Designing a nanobody against the thiamine biosynthesis protein ThiS

The target is ThiS from Clostridia, or possibly one domain of it: MEVTIRATGIVRDYFPPGQDRITVRLDRPLTVKEILVEKLGINPDVLMAVLVDGRYRSRDYVLAGGEEITLVPPLGGG

The starting binder is a nanobody: EVQLQASGGGLVQAGGSLRLSCAASGSSYLTGVAAWYRQSPGKERELVAKSRHGSTIYADSVKGRFTISNDAAKNTVDLQMNSLKPEDTAVYYCNAYVFIPRSGVPVLDDVWGQGTQVTVSS

Predicted structure:
Amino acid sequence: MEVTIRATGIVRDYFPPGQDRITVRLDRPLTVKEILVEKLGINPDVLMAVLVDGRYRSRDYVLAGGEEITLVPPLGGG
Amino acid sequence: EVQLQASGGGLVQAGGSLRLSCAASGSSYLTGVAAWYRQSPGKERELVAKSRHGSTIYADSVKGRFTISNDAAKNTVDLQMNSLKPEDTAVYYCNAYVFIPRSGVPVLDDVWGQGTQVTVSS
């Protein structure tokens, strides 16, 4: 199972240069927080919000595969 | 087909030091989440050190002697091994999360390096 993660603003600095989205393979259902911490090395506290399929969700939202996640930066900079 | 390049192993006397390095290829990027494992003959692979969020976890047997670090500029994860003991003799393996470039969207996955032999003589 796989999910797509999109980043905007300063959160893009955690992604490869020129990229605003990545694909993440899940070997089991994981929370958004688990992916951020365990795979990306991102402190979840740098985010204002998380969207899953366009809806606001907590960082503890469990992903099952096929979702599109948007990581919303804490500042309006971009 | 994406692999980490592990280096820095060798033969050293007890009390000596080695620095292991694990490099991602120039087209892949390390996320900063990485670990070193080791395996002695006849034993299971064990975690030696793990780095995540600037926090680190060490096996009790190496704590205070080994230091894991990430070097974003060199795209490497390193293990500094000091005060080496004969029981540190093992094949050392790195594992790290990387962004793998693909047509379109990069894929985030973990990859392994080839083992590098560390031998500590008394």
């Amino acid at each position: 199972m796989e999910v797509t993660i999109r980043a905007t603003g300063i959160v893009r600095d955690y992604f490869p240069p020129g990229q605003d989205r990545i694909t993440v393979r899940l070997d089991r259902p994981l929370t958004v927080k688990e992916i951020l911490v365990e795979k990306l090395g991102i402190n979840p506290d740098v985010l204002m919000a998380v969207l899953v399929d366009g809806r606001y969700r907590s960082r503890d939202y469990v992903l099952a595969g096929g979702e599109e996640i948007t990581l919303v930066p804490p500042l309006g900079g971009g | 087909e994406v692999q980490l390049q592990a280096s820095g192993g060798g033969l050293v006397q007890a009390g000596g030091s080695l620095r292991l390095s694990c490099a991602a290829s120039g087209s892949s990027y390390l996320t900063g989440v990485a670990a070193w494992y080791r395996q002695s003959p006849g034993k299971e692979r064990e975690l030696v050190a793990k780095s995540r969020h600037g926090s680190t976890i060490y096996a009790d047997s190496v704590k205070g002697r080994f230091t894991i670090s990430n070097d974003a500029a060199k795209n490497t994860v390193d293990l500094q091994m000091n005060s080496l003991k004969p029981e540190d003799t093992a094949v050392y393996y790195c594992n790290a999360y990387v962004f793998i470039p693909r047509s379109g969207v990069p894929v985030l996955d973990d990859v392994w390096g080839q083992g590098t032999q560390v031998t500590v003589s008394s």

Residues are numbered sequentially along each chain, not by an antibody scheme. All structures and binding effects here are computed, not measured.

The site on the target comprises a strand (R21 to R25), a helix end and the loop after it (V37 to N43), and the stretch from Y14 to Q19. The binder's CDR3 loop pairs its backbone with target T23 and sets F99 and L108 against target I22 and L40. From CDR1, T31 and V33 meet target K39, while from CDR2, K50 and R52 form salt bridges with target E38. Each step makes replacements in the best design so far.

The first step, Y29R+H53R, is flagged as a possible gain in predicted affinity. Binder H53 hydrogen-bonds to the target backbone from G41 to N43, whereas the longer arginine bonds to the backbone of target Y14 and L40. Arginine suits such a place because it donates hydrogen bonds to backbone carbonyls. Binder position 29 loses most of its packing on target P16 and P17, so R53 seems the likelier contributor, although neither is tested alone. Both are kept.

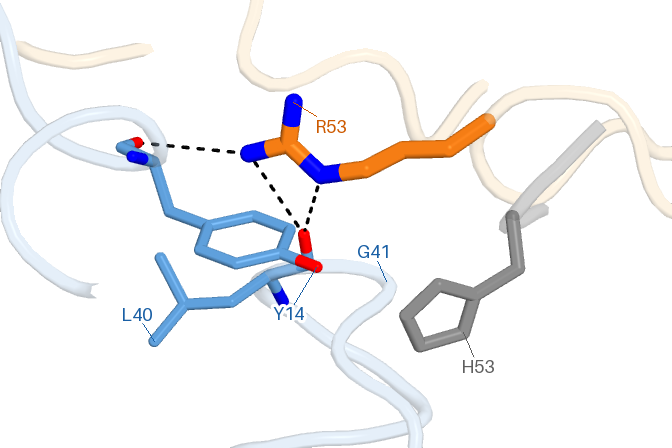
H53R beside target Y14, L40 and G41, with the old binder laid onto the new pose, the old side chain gray, the new one orange and the target's residues blue. In every panel, a dashed line is a polar contact in that particular model; some don't hold up in repeat predictions, and the text doesn't count them.

For R53H+F99Y, the computed call is much worse. Histidine gives up the bond to target Y14. The new hydroxyl at binder position 99 bonds to the Y14 backbone, but its ring leaves target F15 and L40, suggesting a poor trade of nonpolar packing for a polar contact. The pair is dropped.

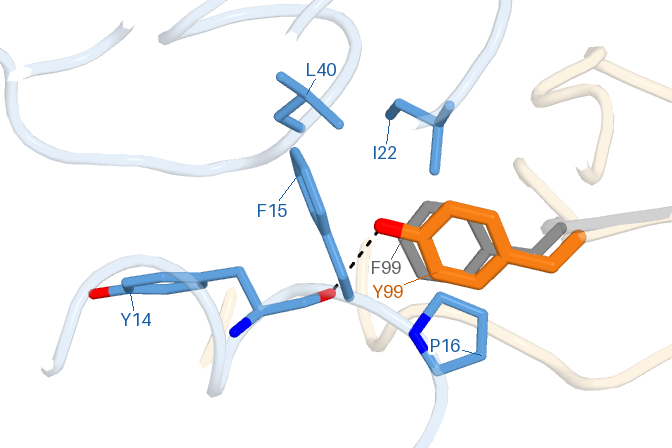
F99Y with target Y14, F15, P16, I22 and L40.

The calculations indicate that R52S+Y97F is roughly neutral toward complex formation. Phenylalanine rests against target K39 as tyrosine does. The salt bridges from binder R52 and K50 to target E38 disappear, which suggests that they add little, as is common for charges exposed to water. The design stays unchanged.

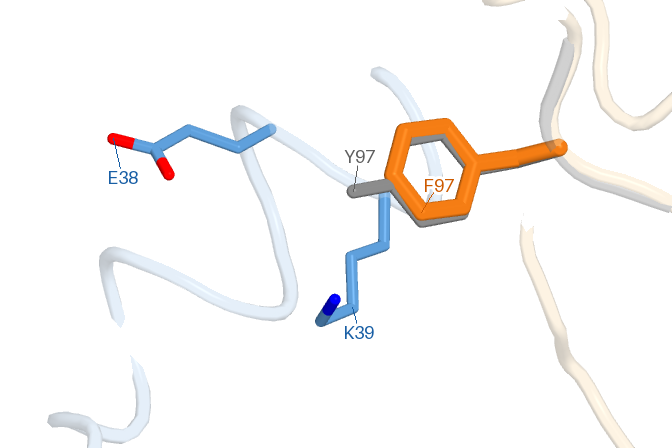
Y97F with target E38 and K39.

R52N+V105D+L108F is expected to weaken binding greatly. The variant cannot be placed reliably on the target, so only the old contacts offer clues. Binder L108 fits among target I22, V24, K39 and L40, where a rigid ring may be too bulky, and V105D puts a charge near the nonpolar I22. None is retained.

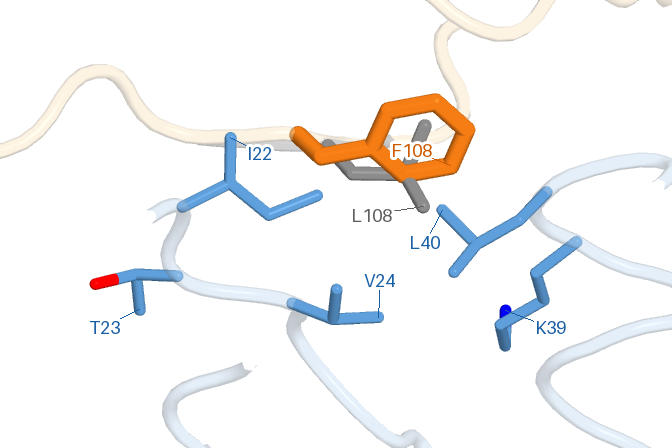
L108F with target I22, T23, V24, K39 and L40.

Versus the best design so far, V33Y+V105A+L108Y is predicted to be a much weaker binder. Alanine preserves the contacts of binder V105, but Y108 loses target I22 and V24, and Y33 only grazes the helix. The salt bridges to target E38 also go. The larger rings probably fit poorly where compact aliphatic side chains sat, and the variant is discarded.

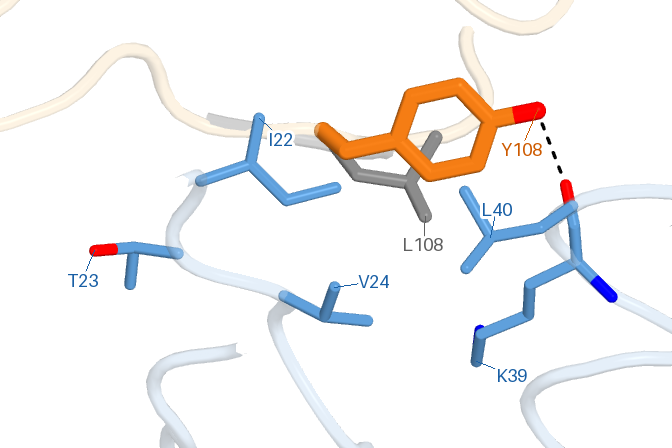
L108Y with target I22, T23, V24, K39 and L40.

R52K+Y97E is flagged as a possible large loss in predicted affinity. Lysine keeps the salt bridge to target E38 but leaves V37. Glutamate might seem a partner for target K39, yet it hardly reaches that residue and lies near the like-charged E38. Binder T31 and R53 also lose bonds to the target backbone. New contacts with target R25 apparently do not compensate, and the pair is set aside.

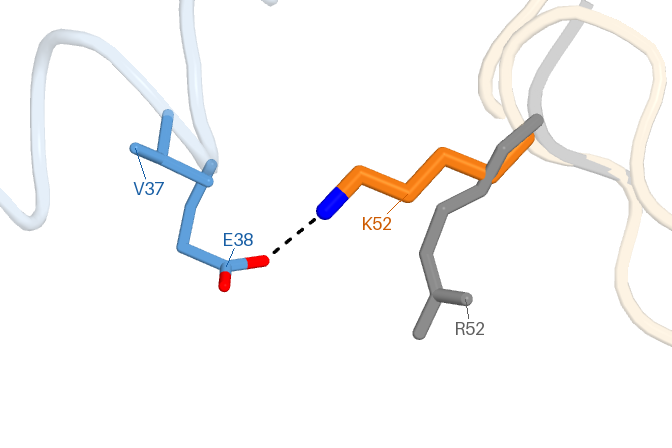
R52K with target V37 and E38, the old binder laid onto the new pose.

For V33E+P106L, the computed call is much worse. No dependable model of the complex emerges. Binder V33 lies against target K39 and L40, so partly burying a carboxylate there may be costly, but that effect cannot be separated from the leucine's. Neither is kept.

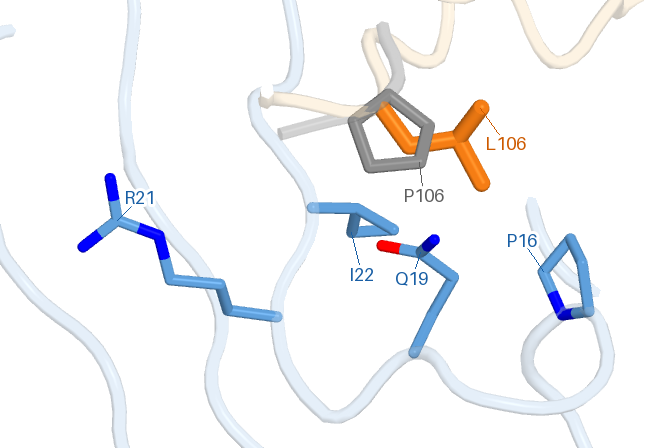
P106L with target P16, Q19, R21 and I22.

The calculations indicate that S55R+P106I favors complex formation. Isoleucine retains proline's contact with target Q19 and the backbone bond to T23, and adds nonpolar packing on I22. Binder R55 only brushes target N43, while binder R102 moves away from the like-charged target R25. Better packing or less repulsion could explain the gain. Both replacements are carried forward.

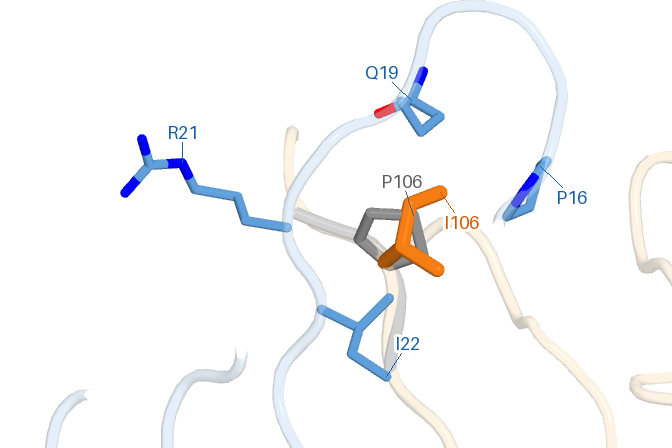
P106I with target P16, Q19, R21 and I22.

R55L+L108S is expected to weaken binding sharply. The bound arrangement becomes uncertain. Since binder R55 has little contact to lose, suspicion falls on position 108, where a small polar serine could not cover target I22, V24 and L40 as leucine does. The pair is rejected.

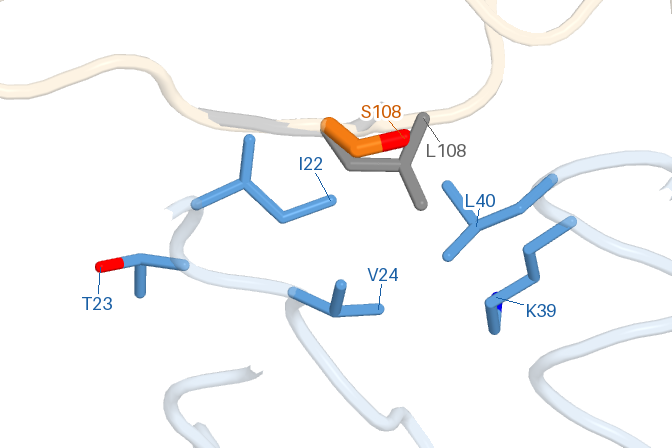
L108S with target I22, T23, V24, K39 and L40.

Versus the best design so far, Y97A+I106P is predicted to bind about equally well. Alanine still touches target K39, though without tyrosine's hydrogen bond, so the ring appears dispensable. Proline exchanges target I22 for P16, and binder V105 takes up contact with I22. This result cautions against crediting the earlier gain to isoleucine alone. The design keeps Y97 and I106.

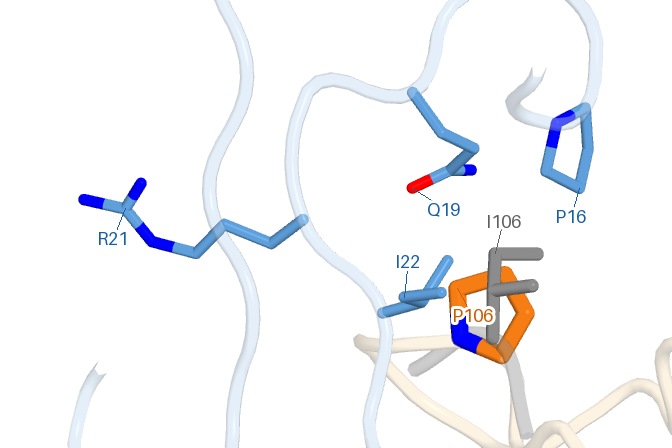
I106P with target P16, Q19, R21 and I22.

T31Q+R52W is flagged as a possible large drop in modelled affinity. Glutamine shifts the backbone hydrogen bond from target K39 to L40. Tryptophan bonds to target E38 but loses V37, and binder V33 parts from target E38 and K39. The larger side chains may unseat the binder from the helix, and neither is adopted.

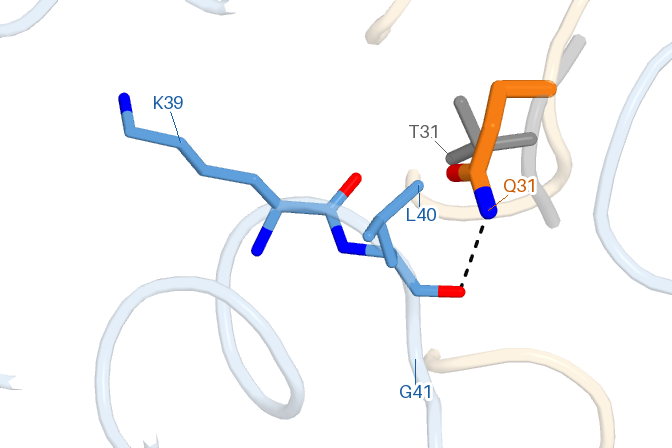
T31Q with target K39, L40 and G41.

For R53S+Y97M+F99V, the computed call is much worse. There is no trustworthy bound structure to inspect. Serine is probably too short to span the backbone of target Y14 and L40, and valine offers less surface than phenylalanine to target F15, P16, I22 and L40. The variant is dropped.

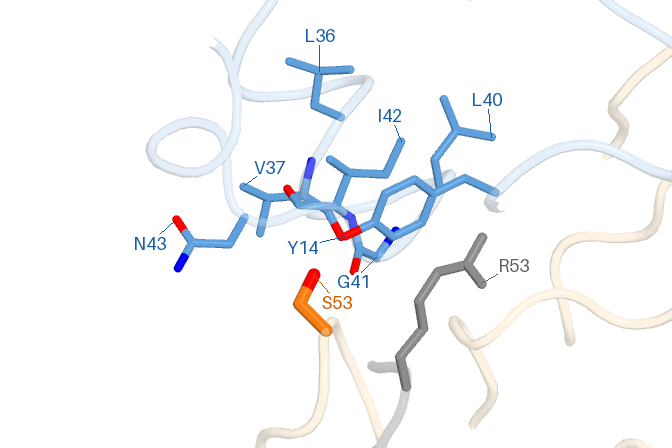
R53S with target Y14, V37, L40, G41 and nearby residues, the variant laid onto the earlier design's pose.

The calculations indicate that R53H+Y97N strongly disfavors complex formation. Histidine again lacks the bond to target Y14. Asparagine bonds to the backbone of target E38 and K39, but binder T31 loses its hold on K39 and L40. New hydrogen bonds may bring no benefit when existing ones are lost along the way. The pair is not kept.

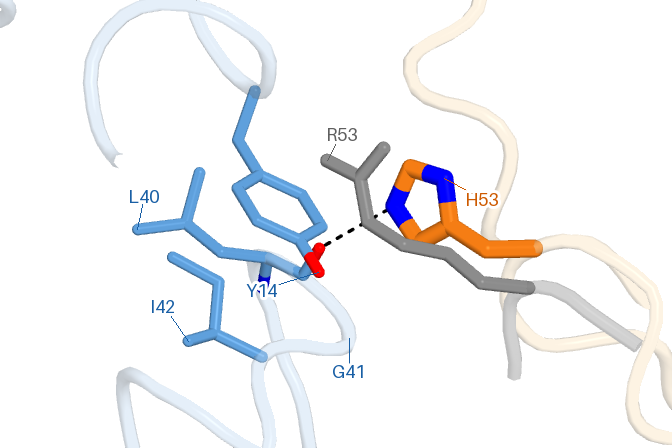
R53H with target Y14, L40, G41 and I42.

R52H+I57T+Y97P is expected to improve binding. Histidine lies against target V37 and E38, replacing the salt bridge with a hydrogen bond. Proline maintains contact with target K39, and binder position 57 has no lasting contact before or after. Elsewhere, binder L108 gains a backbone bond to target R25, and binder D109 settles against that residue. The longer strand pairing may contribute, though no single replacement can be credited. All three are carried forward.

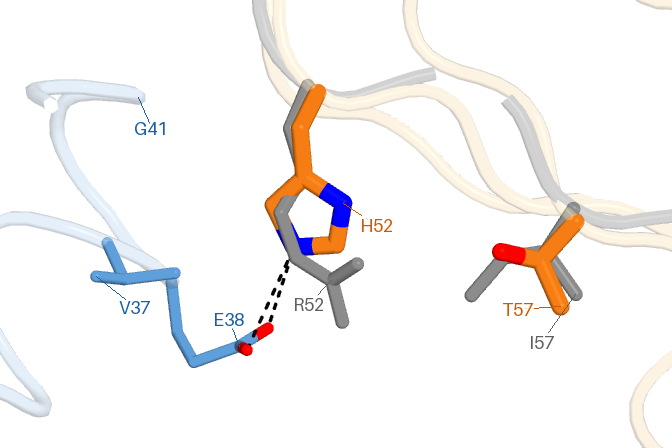
R52H+I57T with target V37, E38 and G41.

Versus the best design so far, H52R+F99Y+R102E is predicted to be a far weaker binder. Arginine restores the salt bridge to target E38 but lacks histidine's packing, and R102E removes a like charge near target R25. Binder Y99 keeps its packing this time and bonds to target Y14, while binder I106 loses target Q19 and binder L108 loses target I22. These mixed changes do not fully explain so large a loss. The variant is discarded.

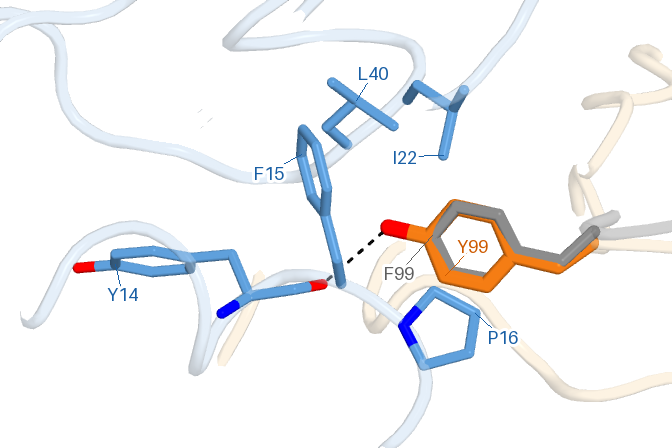
F99Y with target Y14, F15, P16, I22 and L40.

R53Q+I106T is flagged as a possible loss in predicted affinity. Glutamine holds the backbone bond to target L40 but no longer lies against Y14. Threonine retains target I22 and T23 and hydrogen-bonds to Q19. The lost Y14 contact is a plausible cause, as is the more polar side chain at binder position 106. Neither replacement is kept.

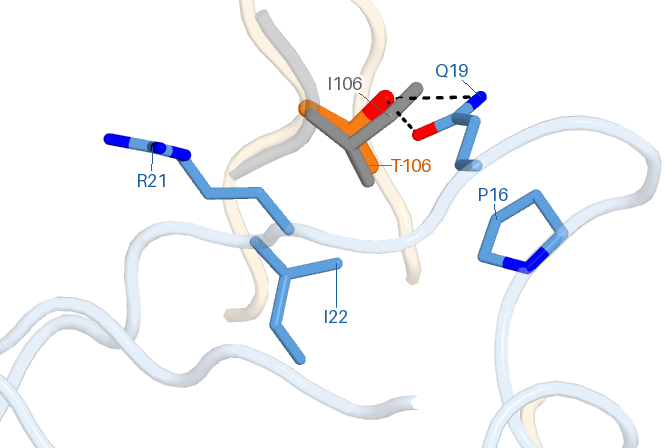
I106T with target P16, Q19, R21 and I22.

The best design overall carries Y29R+R52H+H53R+S55R+I57T+Y97P+P106I. It is predicted to bind far better than the starting nanobody, and its interface is modelled with confidence.

Its sequence is: EVQLQASGGGLVQAGGSLRLSCAASGSSRLTGVAAWYRQSPGKERELVAKSHRGRTTYADSVKGRFTISNDAAKNTVDLQMNSLKPEDTAVYYCNAPVFIPRSGVIVLDDVWGQGTQVTVSS

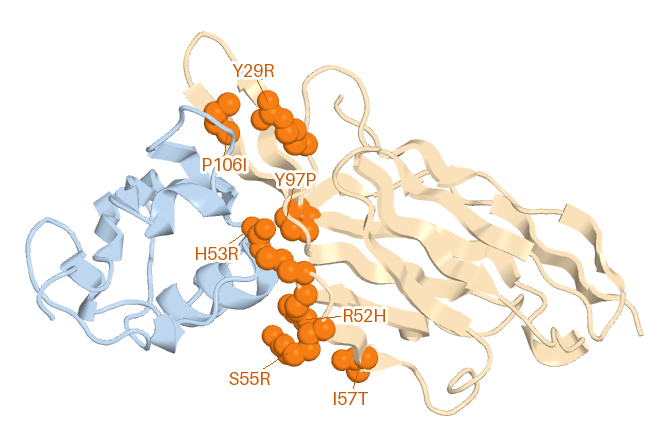
The whole final complex, with the target pale blue, the binder pale orange and the side chains that differ from the start as orange spheres.

Against this target, the predictions favor a CDR3 that pairs its backbone with target T23 and R25 and covers the nonpolar patch around target I22 and L40. The preferred binder residues there are phenylalanine at 99, leucine at 108, and isoleucine or proline at 106. In the final model, binder D109 and D110 add salt bridges to target R25 and K39, respectively. Around the helix, the predictions favor the binder's compact T31 and V33, with arginine at 53 reaching target Y14 and the L40 backbone. Histidine at 52 and proline at 97 belong to the best combination, and neither a salt bridge at 52 nor an aromatic ring at 97 seems necessary.

The binder changes to avoid are aromatic or small polar residues at 108, tyrosine or valine at 99, larger side chains at 31 and 33, glutamate or asparagine at 97, and shorter substitutes for R53. Each comes with other replacements in the variants predicted to bind less well, so these warnings remain inferences.